# Mutations at the interface of a nanobody and a Marinobacter protein

The target was the UDP-3-O-[3-hydroxymyristoyl] glucosamine N-acyltransferase non-repeat region domain-containing protein from Marinobacter.

Target sequence, possibly a single domain: MELTMTKRSYRLGDIASELGAELKGNPDTEINGLATLQAASPGQIAFLANPSYGRYLTETSASAVILSQSTADQCPTNVLLLDNPYLAMLA

Starting nanobody (VHH), numbered sequentially rather than by an antibody scheme: QVQLQESGGGLVQAGGSLRLSCAASGRISSIILTGWFRQAPGKEREFVAAILGRFALTNYADSVKGRFTISRDNAKNTVYLQMNSLKPEDTAVYYCAARVYLRGGETKNYWGQGTQVTVSS

Structure prediction before any mutation:
């Protein structure tokens, strides 16, 4: 039990439920990290810190990406759908 | 109505520490995704750190890795940025931005007003 506390892994379906996001993909995908889209690797969920990084959607190695519905079809991996997913766009 | 309130900024000497807080108030259920950003005079706002909900899923800009830690107190709807080993180049206004789950079932994104961090040499 305690050994797993230093290497946390979450089920993608559970993340989607907590976020209130619609999941397109495999809910059993394991997620163990968070990254920006351009820097993401397998096992990570990615977000866009800046909307200009949207061009990395087709290249990403992320296991899941937080996106709006309008950009979801370009993503080669699992998608969590949220309206206005870009924190930087809120400024 | 929801507000994000940053606190904990101030003046500190290089090598010192500060802890910033981002508290959400209003008709909210929880903070879902929080990011810290900073803006120095004459520069563009840059990403610092993010935490995804109540999960231990965090990310940091390369310039702050190993020195800054983002964390969350789930009981208080508050996200913290612990800043250690501060350098003069960390001087900036620090903003939190968060996606919150409202009590009416909706999610929305908000920015705080910013808190000044000044690191003197």
């Amino acid at each position: 039990m305690e050994l797993t506390m230093t290497k946390r892994s979450y089920r993608l379906g559970d993340i989607a439920s907590e976020l209130g996001a619609e999941l397109k993909g495999n809910p059993d995908t394991e997620i163990n990290g968070l990254a920006t889209l351009q820097a993401a690797s397998p096992g990570q969920i990615a977000f866009l810190a800046n909307p200009s990084y949207g061009r990395y959607l087709t290249e990403t190695s992320a296991s899941a990406v937080i996106l709006s519905q309008s950009t979801a079809d370009q993503c080669p991996t699992n998608v969590l759908l949220l309206d206005n997913p870009y924190l930087a766009m809120l400024a | 109505q929801v507000q994000l309130q940053e606190s904990g900024g101030g003046l500190v000497q290089a090598g010192g520490s500060l802890r910033l807080s981002c508290a959400a108030s209003g008709r909210i259920s929880s903070i879902i995704l929080t990011g810290w950003f900073r803006q120095a005079p004459g520069k563009e706002r840059e990403f610092v750190a993010a935490i995804l909900g109540r999960f231990a899923l965090t990310n940091y800009a390369d310039s702050v890795k190993g020195r800054f830690t983002i964390s969350r107190d789930n009981a208080k709807n508050t996200v913290y940025l612990q800043m250690n080993s501060l350098k003069p180049e960390d001087t900036a206004v620090y903003y939190c931005a968060a996606r919150v789950y409202l009590r009416g079932g909706e999610t929305k994104n908000y920015w705080g007003q910013g808190t000044q961090v000044t690191v003197s040499s």

All structures and binding effects described here were computed, not measured.

## CDR1 and CDR2 against target Leu87, Glu18 and Leu34

The first candidate, with L33K in CDR1 and R54K in CDR2, was a poorer predicted binder than the starting design. Binder Leu33 had rested against target Leu87, and binder Arg54 had formed a salt bridge with target Glu18. The candidate could not be placed reliably on the target. A charge beside a nonpolar leucine is a plausible cost, but neither mutation was tested alone.

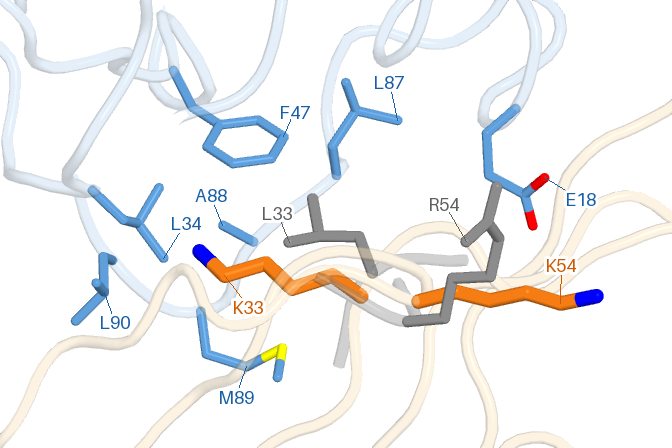
L33K and R54K near target Glu18 and Leu87, with old side chains in gray, new ones in orange and target residues in blue. Each close-up shows one of several predicted models, with close polar atoms joined by dashes; the text follows the consensus of the predictions, so the two can differ.

Combining R54T with Y101R in CDR3 was predicted to be beneficial. Thr54 replaced the salt bridge to target Glu18 with hydrogen bonds from its side chain and backbone. Tyr101 had made no consistent contact, whereas Arg101 hydrogen-bonded to the backbone of target Leu19 and Gly20. Either gain may have outweighed the packing lost at target Phe47 and Leu82. This candidate became the working design.

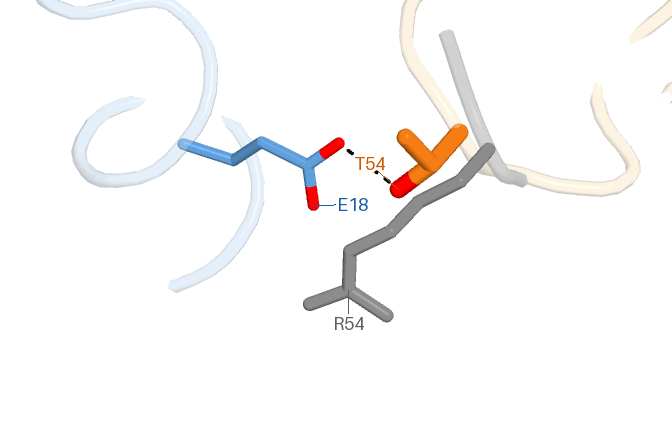
R54T beside target Glu18.

The CDR2 pair G53H and T58L was predicted to be strongly deleterious. Neither position made much contact before or after, yet the nanobody shifted. Binder Leu52 left target Leu34 and Ile45, and binder Ala56 lost its backbone hydrogen bond to target Tyr10. Glycine may permit a loop shape that histidine cannot, although T58L could also have contributed.

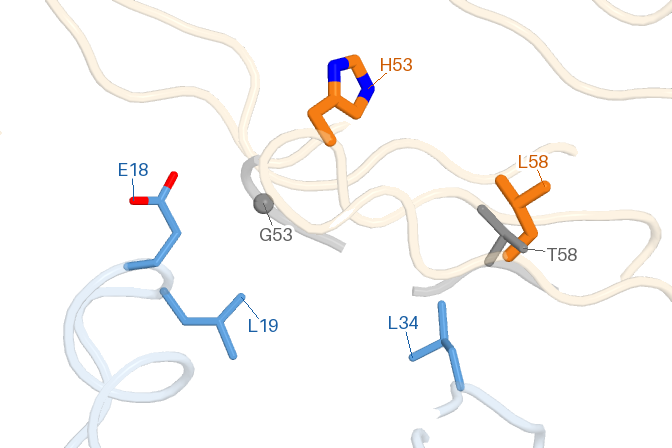
G53H and T58L with target Glu18, Leu19 and Leu34.

L52H, alone in CDR2, gave a much poorer predicted binder. Leu52 had nestled among target Leu19, Leu34 and Ile45, and no dependable binding orientation emerged with histidine. A polar ring probably suits this aliphatic patch badly, since it offers few partners for buried nitrogen atoms.

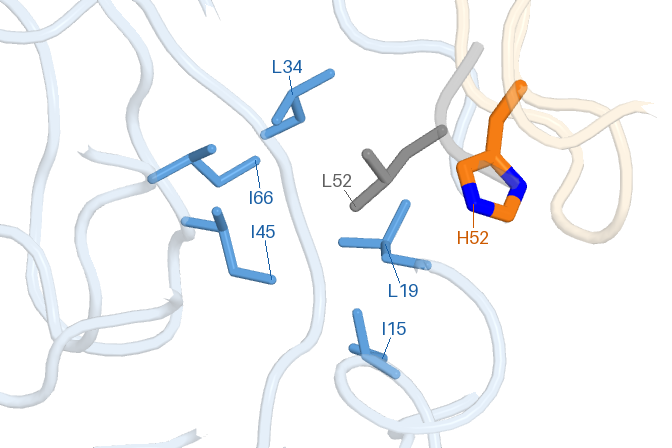
L52H among target Ile15, Leu19, Leu34, Ile45 and Ile66.

Together, L57Y and N59L in CDR2 were predicted to be harmful. Tyr57 kept the leucine's contacts and added hydrogen bonds to the backbone of target Arg8 and Ile31, while Leu59 could not reproduce the asparagine's bond to the backbone of target Leu34. The nanobody moved, giving up contacts with target Leu87 and Ile45 and the backbone bond to Tyr10. The local gains apparently did not repay this disruption.

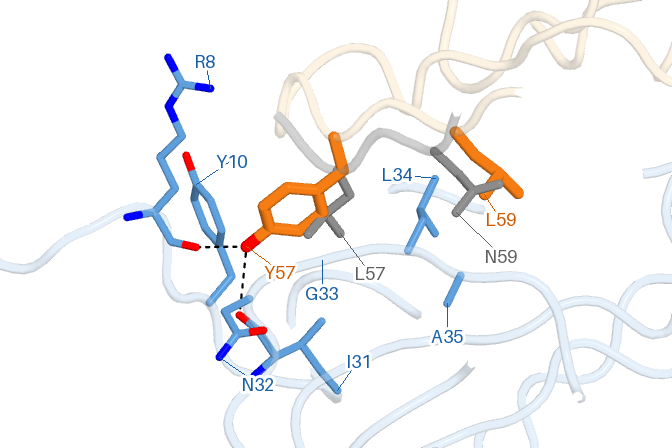
L57Y and N59L with target Arg8, Tyr10, Ile31 and Leu34.

The CDR1 mutation L33I was predicted to be neutral and was not retained. Isoleucine met target Leu87 as leucine had, suggesting that this contact accepts either branching pattern in a nonpolar side chain of the same size.

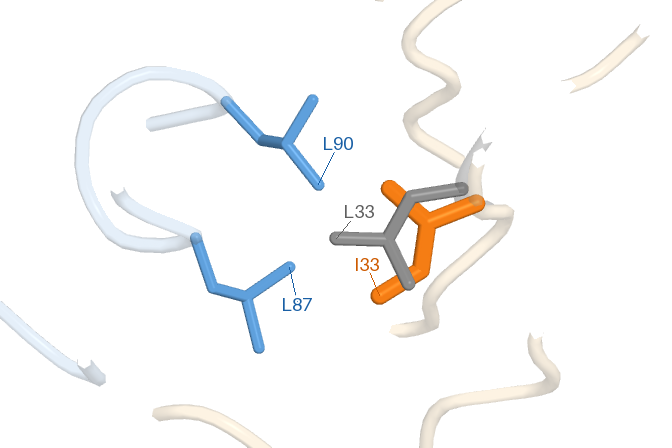
L33I near target Leu87 and Leu90.

A candidate carrying I31Y in CDR1 and L57S in CDR2 was a far poorer predicted binder. Binder Ile31 had only grazed target Leu19, but Leu57 had covered target Tyr10, Ile31, Asn32 and Gly33. Small, polar serine would be expected to leave much of that surface bare. The modelled complex was too uncertain to confirm this or exclude an effect of the tyrosine.

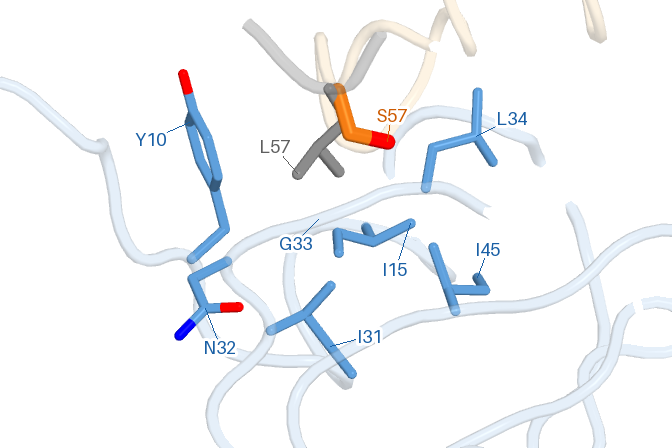
L57S, laid onto the earlier design's pose, with target Tyr10, Ile31, Asn32 and Gly33.

Introducing L52V with T54H in CDR2 was predicted to be very harmful. The shorter Val52 still reached target Leu34, but not Leu19 or Ile45. His54 kept a hydrogen bond to target Glu18 without the threonine's backbone bond or packing, and binder Arg101 let go of target Gly20. An underfilled hydrophobic patch may explain part of the decline.

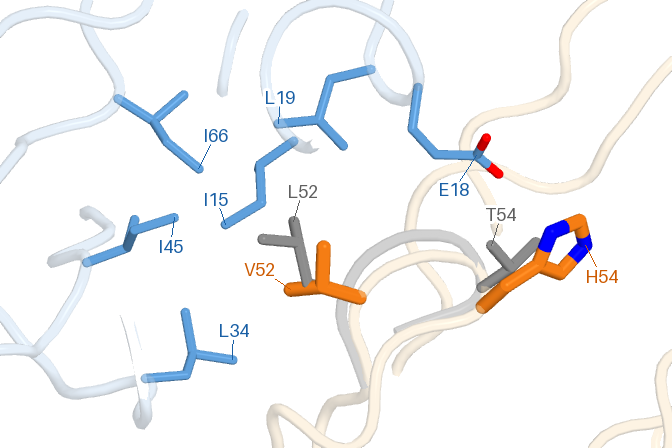
L52V and T54H with target Glu18, Leu19, Leu34 and Ile45.

## CDR3 and neighbouring loops around target Gly20 and Leu82 to Leu90

In CDR3, R101H with N109Y was predicted to be deleterious. His101 preserved the bond to the backbone of target Leu19 but lost Gly20. Position 109 exchanged contact with target Leu90 for packing and hydrogen bonds at target Asn84. With both gains and losses, the contacts did not clearly explain the result.

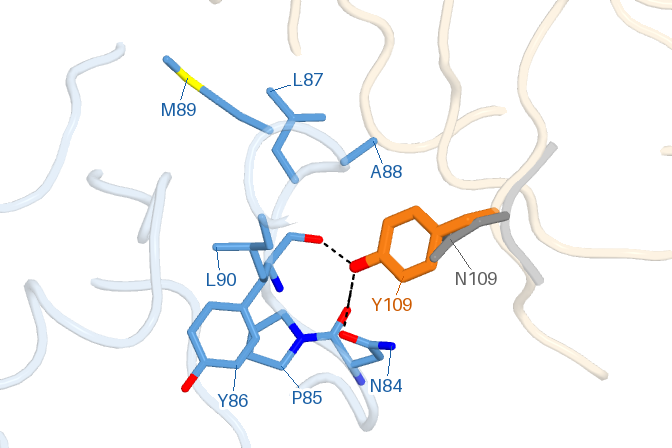
N109Y along the target loop from Asn84 to Leu90.

L33F in CDR1 and L57V in CDR2 produced a much poorer predicted binder. Phe33 reached beyond target Leu87 to Leu34 and Ile66, while Val57 traded target Asn32 for Leu34. Meanwhile, binder Leu52 lost its hold on target Leu34 and Ile45. The larger ring may have competed with Leu52 for space, though shortening residue 57 could matter as much.

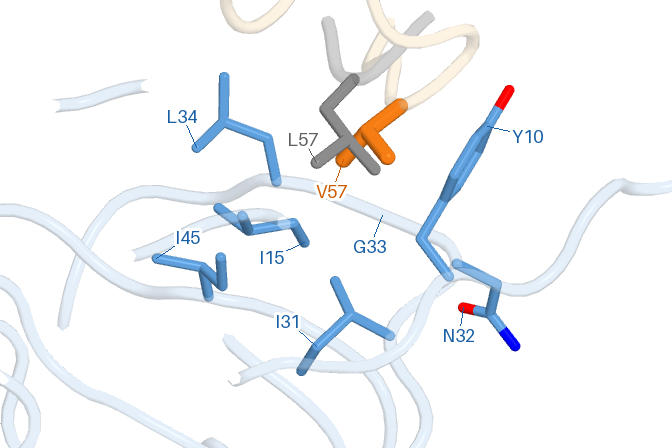
L57V with target Tyr10, Ile31, Asn32, Gly33 and Leu34.

The single CDR3 mutation R99L was predicted to be helpful. Arg99 had hydrogen-bonded to the backbone of target Asp83 and Asn84, whereas Leu99 lay against Asn84 and Pro85. Binder Leu33, Ala50 and framework Phe47 all gained contact with the target's own Phe47. A compact, uncharged side chain is cheaper to bury and probably let these nonpolar surfaces settle together. R99L joined the working design.

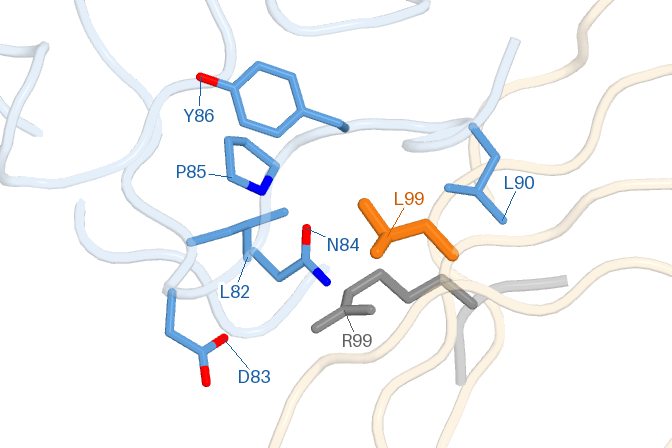
R99L beside target Asp83, Asn84, Pro85 and Tyr86.

Adding I32V in CDR1 and A97S in CDR3 gave a better predicted binder. Ala97 had scarcely reached target Leu87, but Ser97 hydrogen-bonded to its backbone, a role that suits a small hydroxyl side chain. Val32 kept target Leu82 and released Leu19, which binder Ser30 took up through packing and a hydrogen bond, while Arg101 lost its own bond there. Both mutations were carried forward.

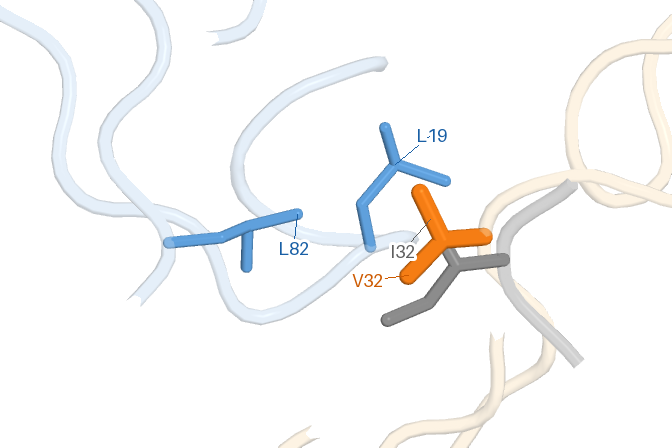
I32V with target Leu19 and Leu82.

The combination of L33Y in CDR1 and R101H in CDR3 was predicted to be harmful. Tyr33 retained target Phe47 and Leu87 but swapped Leu34 for Ile66. The hydrogen bond from position 101 moved from target Gly20 to Leu19, and binder Ser30 disengaged from Leu19. This echoed the earlier results with an aromatic at 33 or histidine at 101, but neither change was isolated.

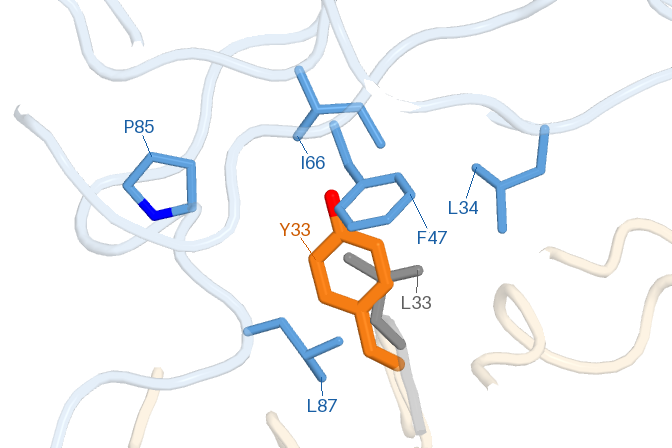
L33Y among target Leu34, Phe47, Ile66 and Leu87.

## The target helix from Asp14 to Leu19 and the CDR3 flank

F55Y in CDR2 with R101L in CDR3 was predicted to be harmless, and the working design stayed unchanged. Tyr55 covered target Tyr10, Ile15 and Glu18 as phenylalanine had. Leu101 still touched target Gly20 but could not hydrogen-bond to it, and some CDR2 contacts lapsed. The arginine's bond therefore seemed dispensable in this setting.

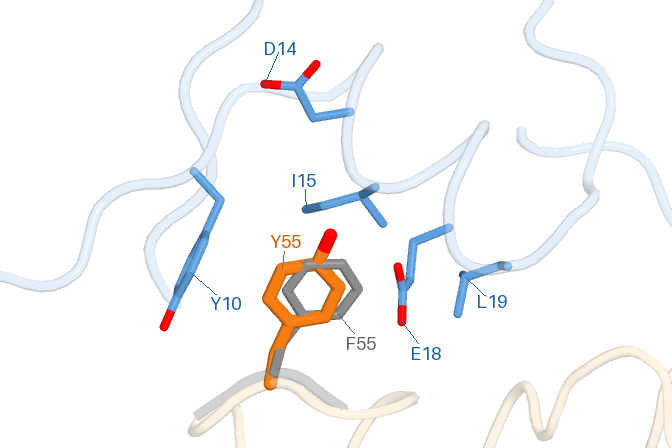
F55Y against target Tyr10, Ile15 and Glu18.

The CDR1 reversion V32I was predicted to be neutral, so valine remained. Ile32 regained target Leu19 as binder Ser30 lost it, suggesting interchangeable ways of covering that residue. Because this candidate still carried Ser97, A97S was the likelier source of the earlier joint improvement.

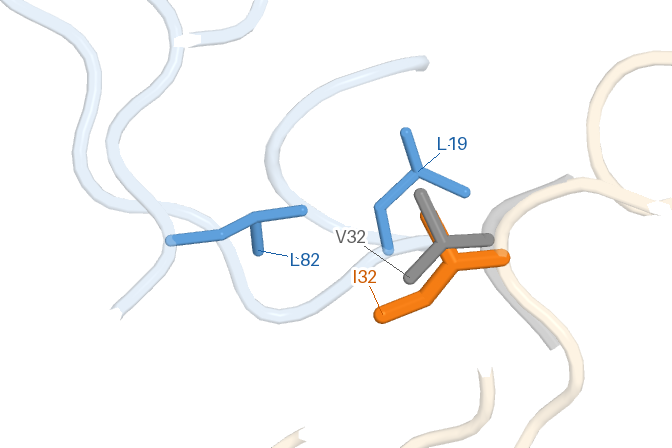
V32I with target Leu19 and Leu82.

With F55L in CDR2 and N109I in CDR3, the nanobody was a poorer predicted binder. Leu55 kept the phenylalanine's partners. Ile109 lay along target Leu87, Ala88 and Met89 but forfeited the asparagine's hydrogen bond to the Leu87 backbone, and binder Thr107 lost a backbone bond to target Asn84. Leaving backbone groups in this loop without partners may have been the cost.

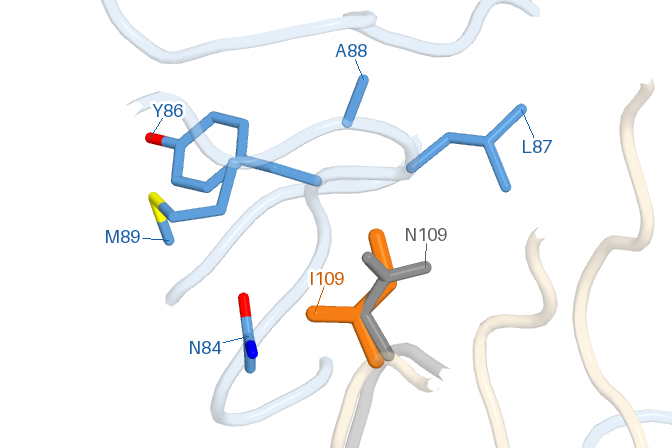
N109I near target Asn84, Leu87, Ala88 and Met89.

Pairing L52F in CDR2 with K108F in CDR3 was predicted to be neutral, and neither was adopted. Phe52 extended the leucine's contacts from target Leu34 and Ile45 to Ile15, Leu19 and Ile66, while residue 108 only skimmed target Asn84 in either form. The hydrophobic patch apparently had room for a nonpolar ring, though contacts lost by binder Leu57 and Trp111 may have offset any gain.

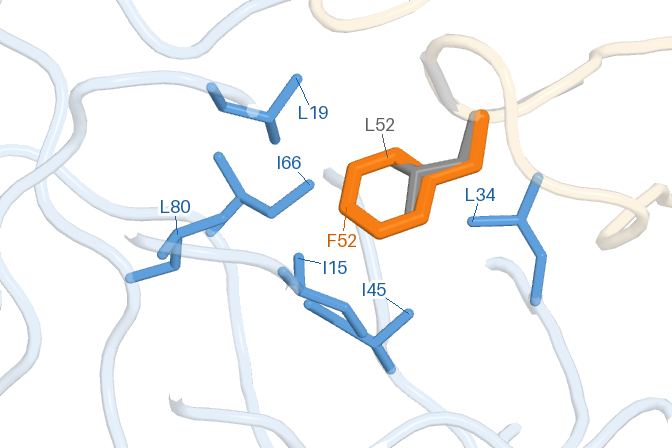
L52F among target Ile15, Leu19, Leu34, Ile45 and Ile66.

The CDR2 mutations F55H and N59G were predicted to be harmless but were not kept. His55 maintained contact with target Tyr10, Ile15 and Glu18. Gly59 gave up the asparagine's packing and its hydrogen bond to the backbone of target Leu34. Those contacts seemed inessential, or were perhaps balanced by binder Val32 and Leu52 closing on target Leu19.

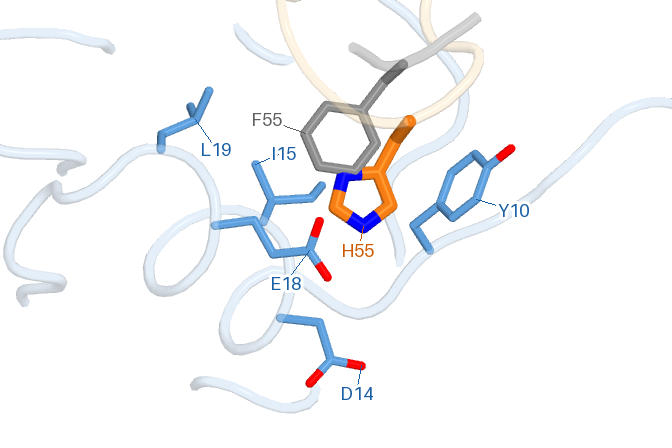
F55H beside target Tyr10, Ile15 and Glu18.

A candidate with F55I in CDR2 and N109S in CDR3 was a comparable predicted binder and did not replace the working design. Ile55 met the same target residues as phenylalanine, so a ring appeared unnecessary. Ser109 touched target Leu87 and hydrogen-bonded to the backbone of Met89 instead, plausibly preserving a polar link to this loop.

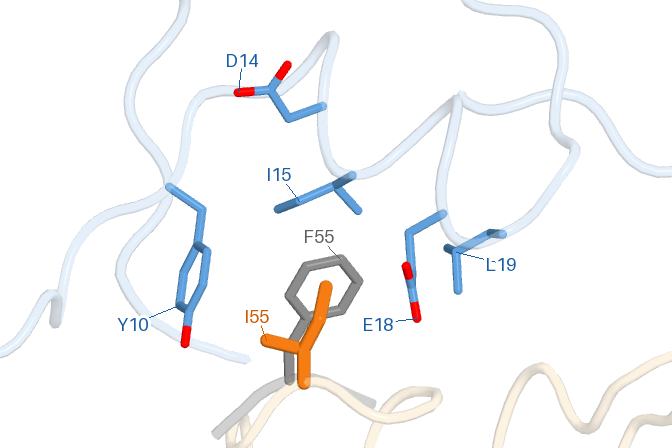
F55I with target Tyr10, Ile15 and Glu18.

## The whole interface

The best design carried I32V, R54T, A97S, R99L and Y101R. It was a far better predicted binder than the starting nanobody, and its interface was modelled with confidence.

Final sequence: QVQLQESGGGLVQAGGSLRLSCAASGRISSIVLTGWFRQAPGKEREFVAAILGTFALTNYADSVKGRFTISRDNAKNTVYLQMNSLKPEDTAVYYCSALVRLRGGETKNYWGQGTQVTVSS

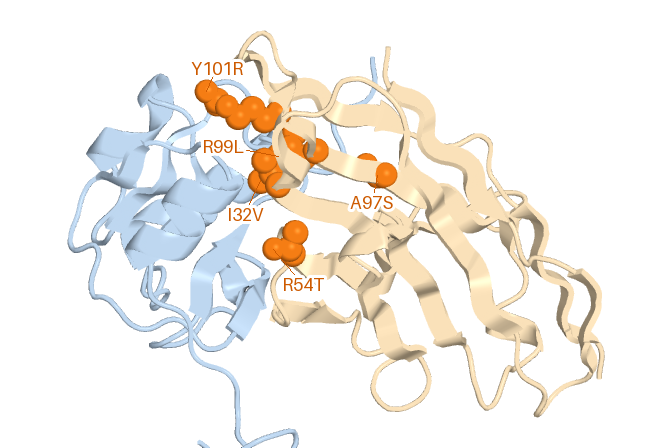
The final complex, with the target in pale blue, the binder in pale orange and side chains that differ from the start as orange spheres.

Against this target, the predictions favor a nonpolar core bordered by hydrogen bonds, mostly to the target backbone. The core is best served by leucine or phenylalanine at binder position 52, facing target Leu34 and Ile45, and by leucine or isoleucine at 33, facing target Leu87. Leucine is also favored at 57, against target Tyr10 and Ile31 to Gly33, and over arginine at 99, against target Asn84 to Tyr86. Binder framework residues Phe37, Phe47 and Trp111 add modelled packing but were never varied.

Around the core, the predictions favor short polar side chains: threonine at 54 for target Glu18, serine at 97 for the target Leu87 backbone, and asparagine or serine at 109 for the same loop. Position 101 accepts arginine or leucine against target Gly20, and 55 tolerates varied side chains.

The clearest change to avoid is histidine at 52. On the weaker evidence of paired mutations, the predictions also disfavor valine at 52, lysine or aromatics at 33, replacement of Gly53 or Leu57, histidine at 101 and bulky side chains at 109. Added contacts did not by themselves improve predicted binding, particularly when existing CDR2 packing was lost.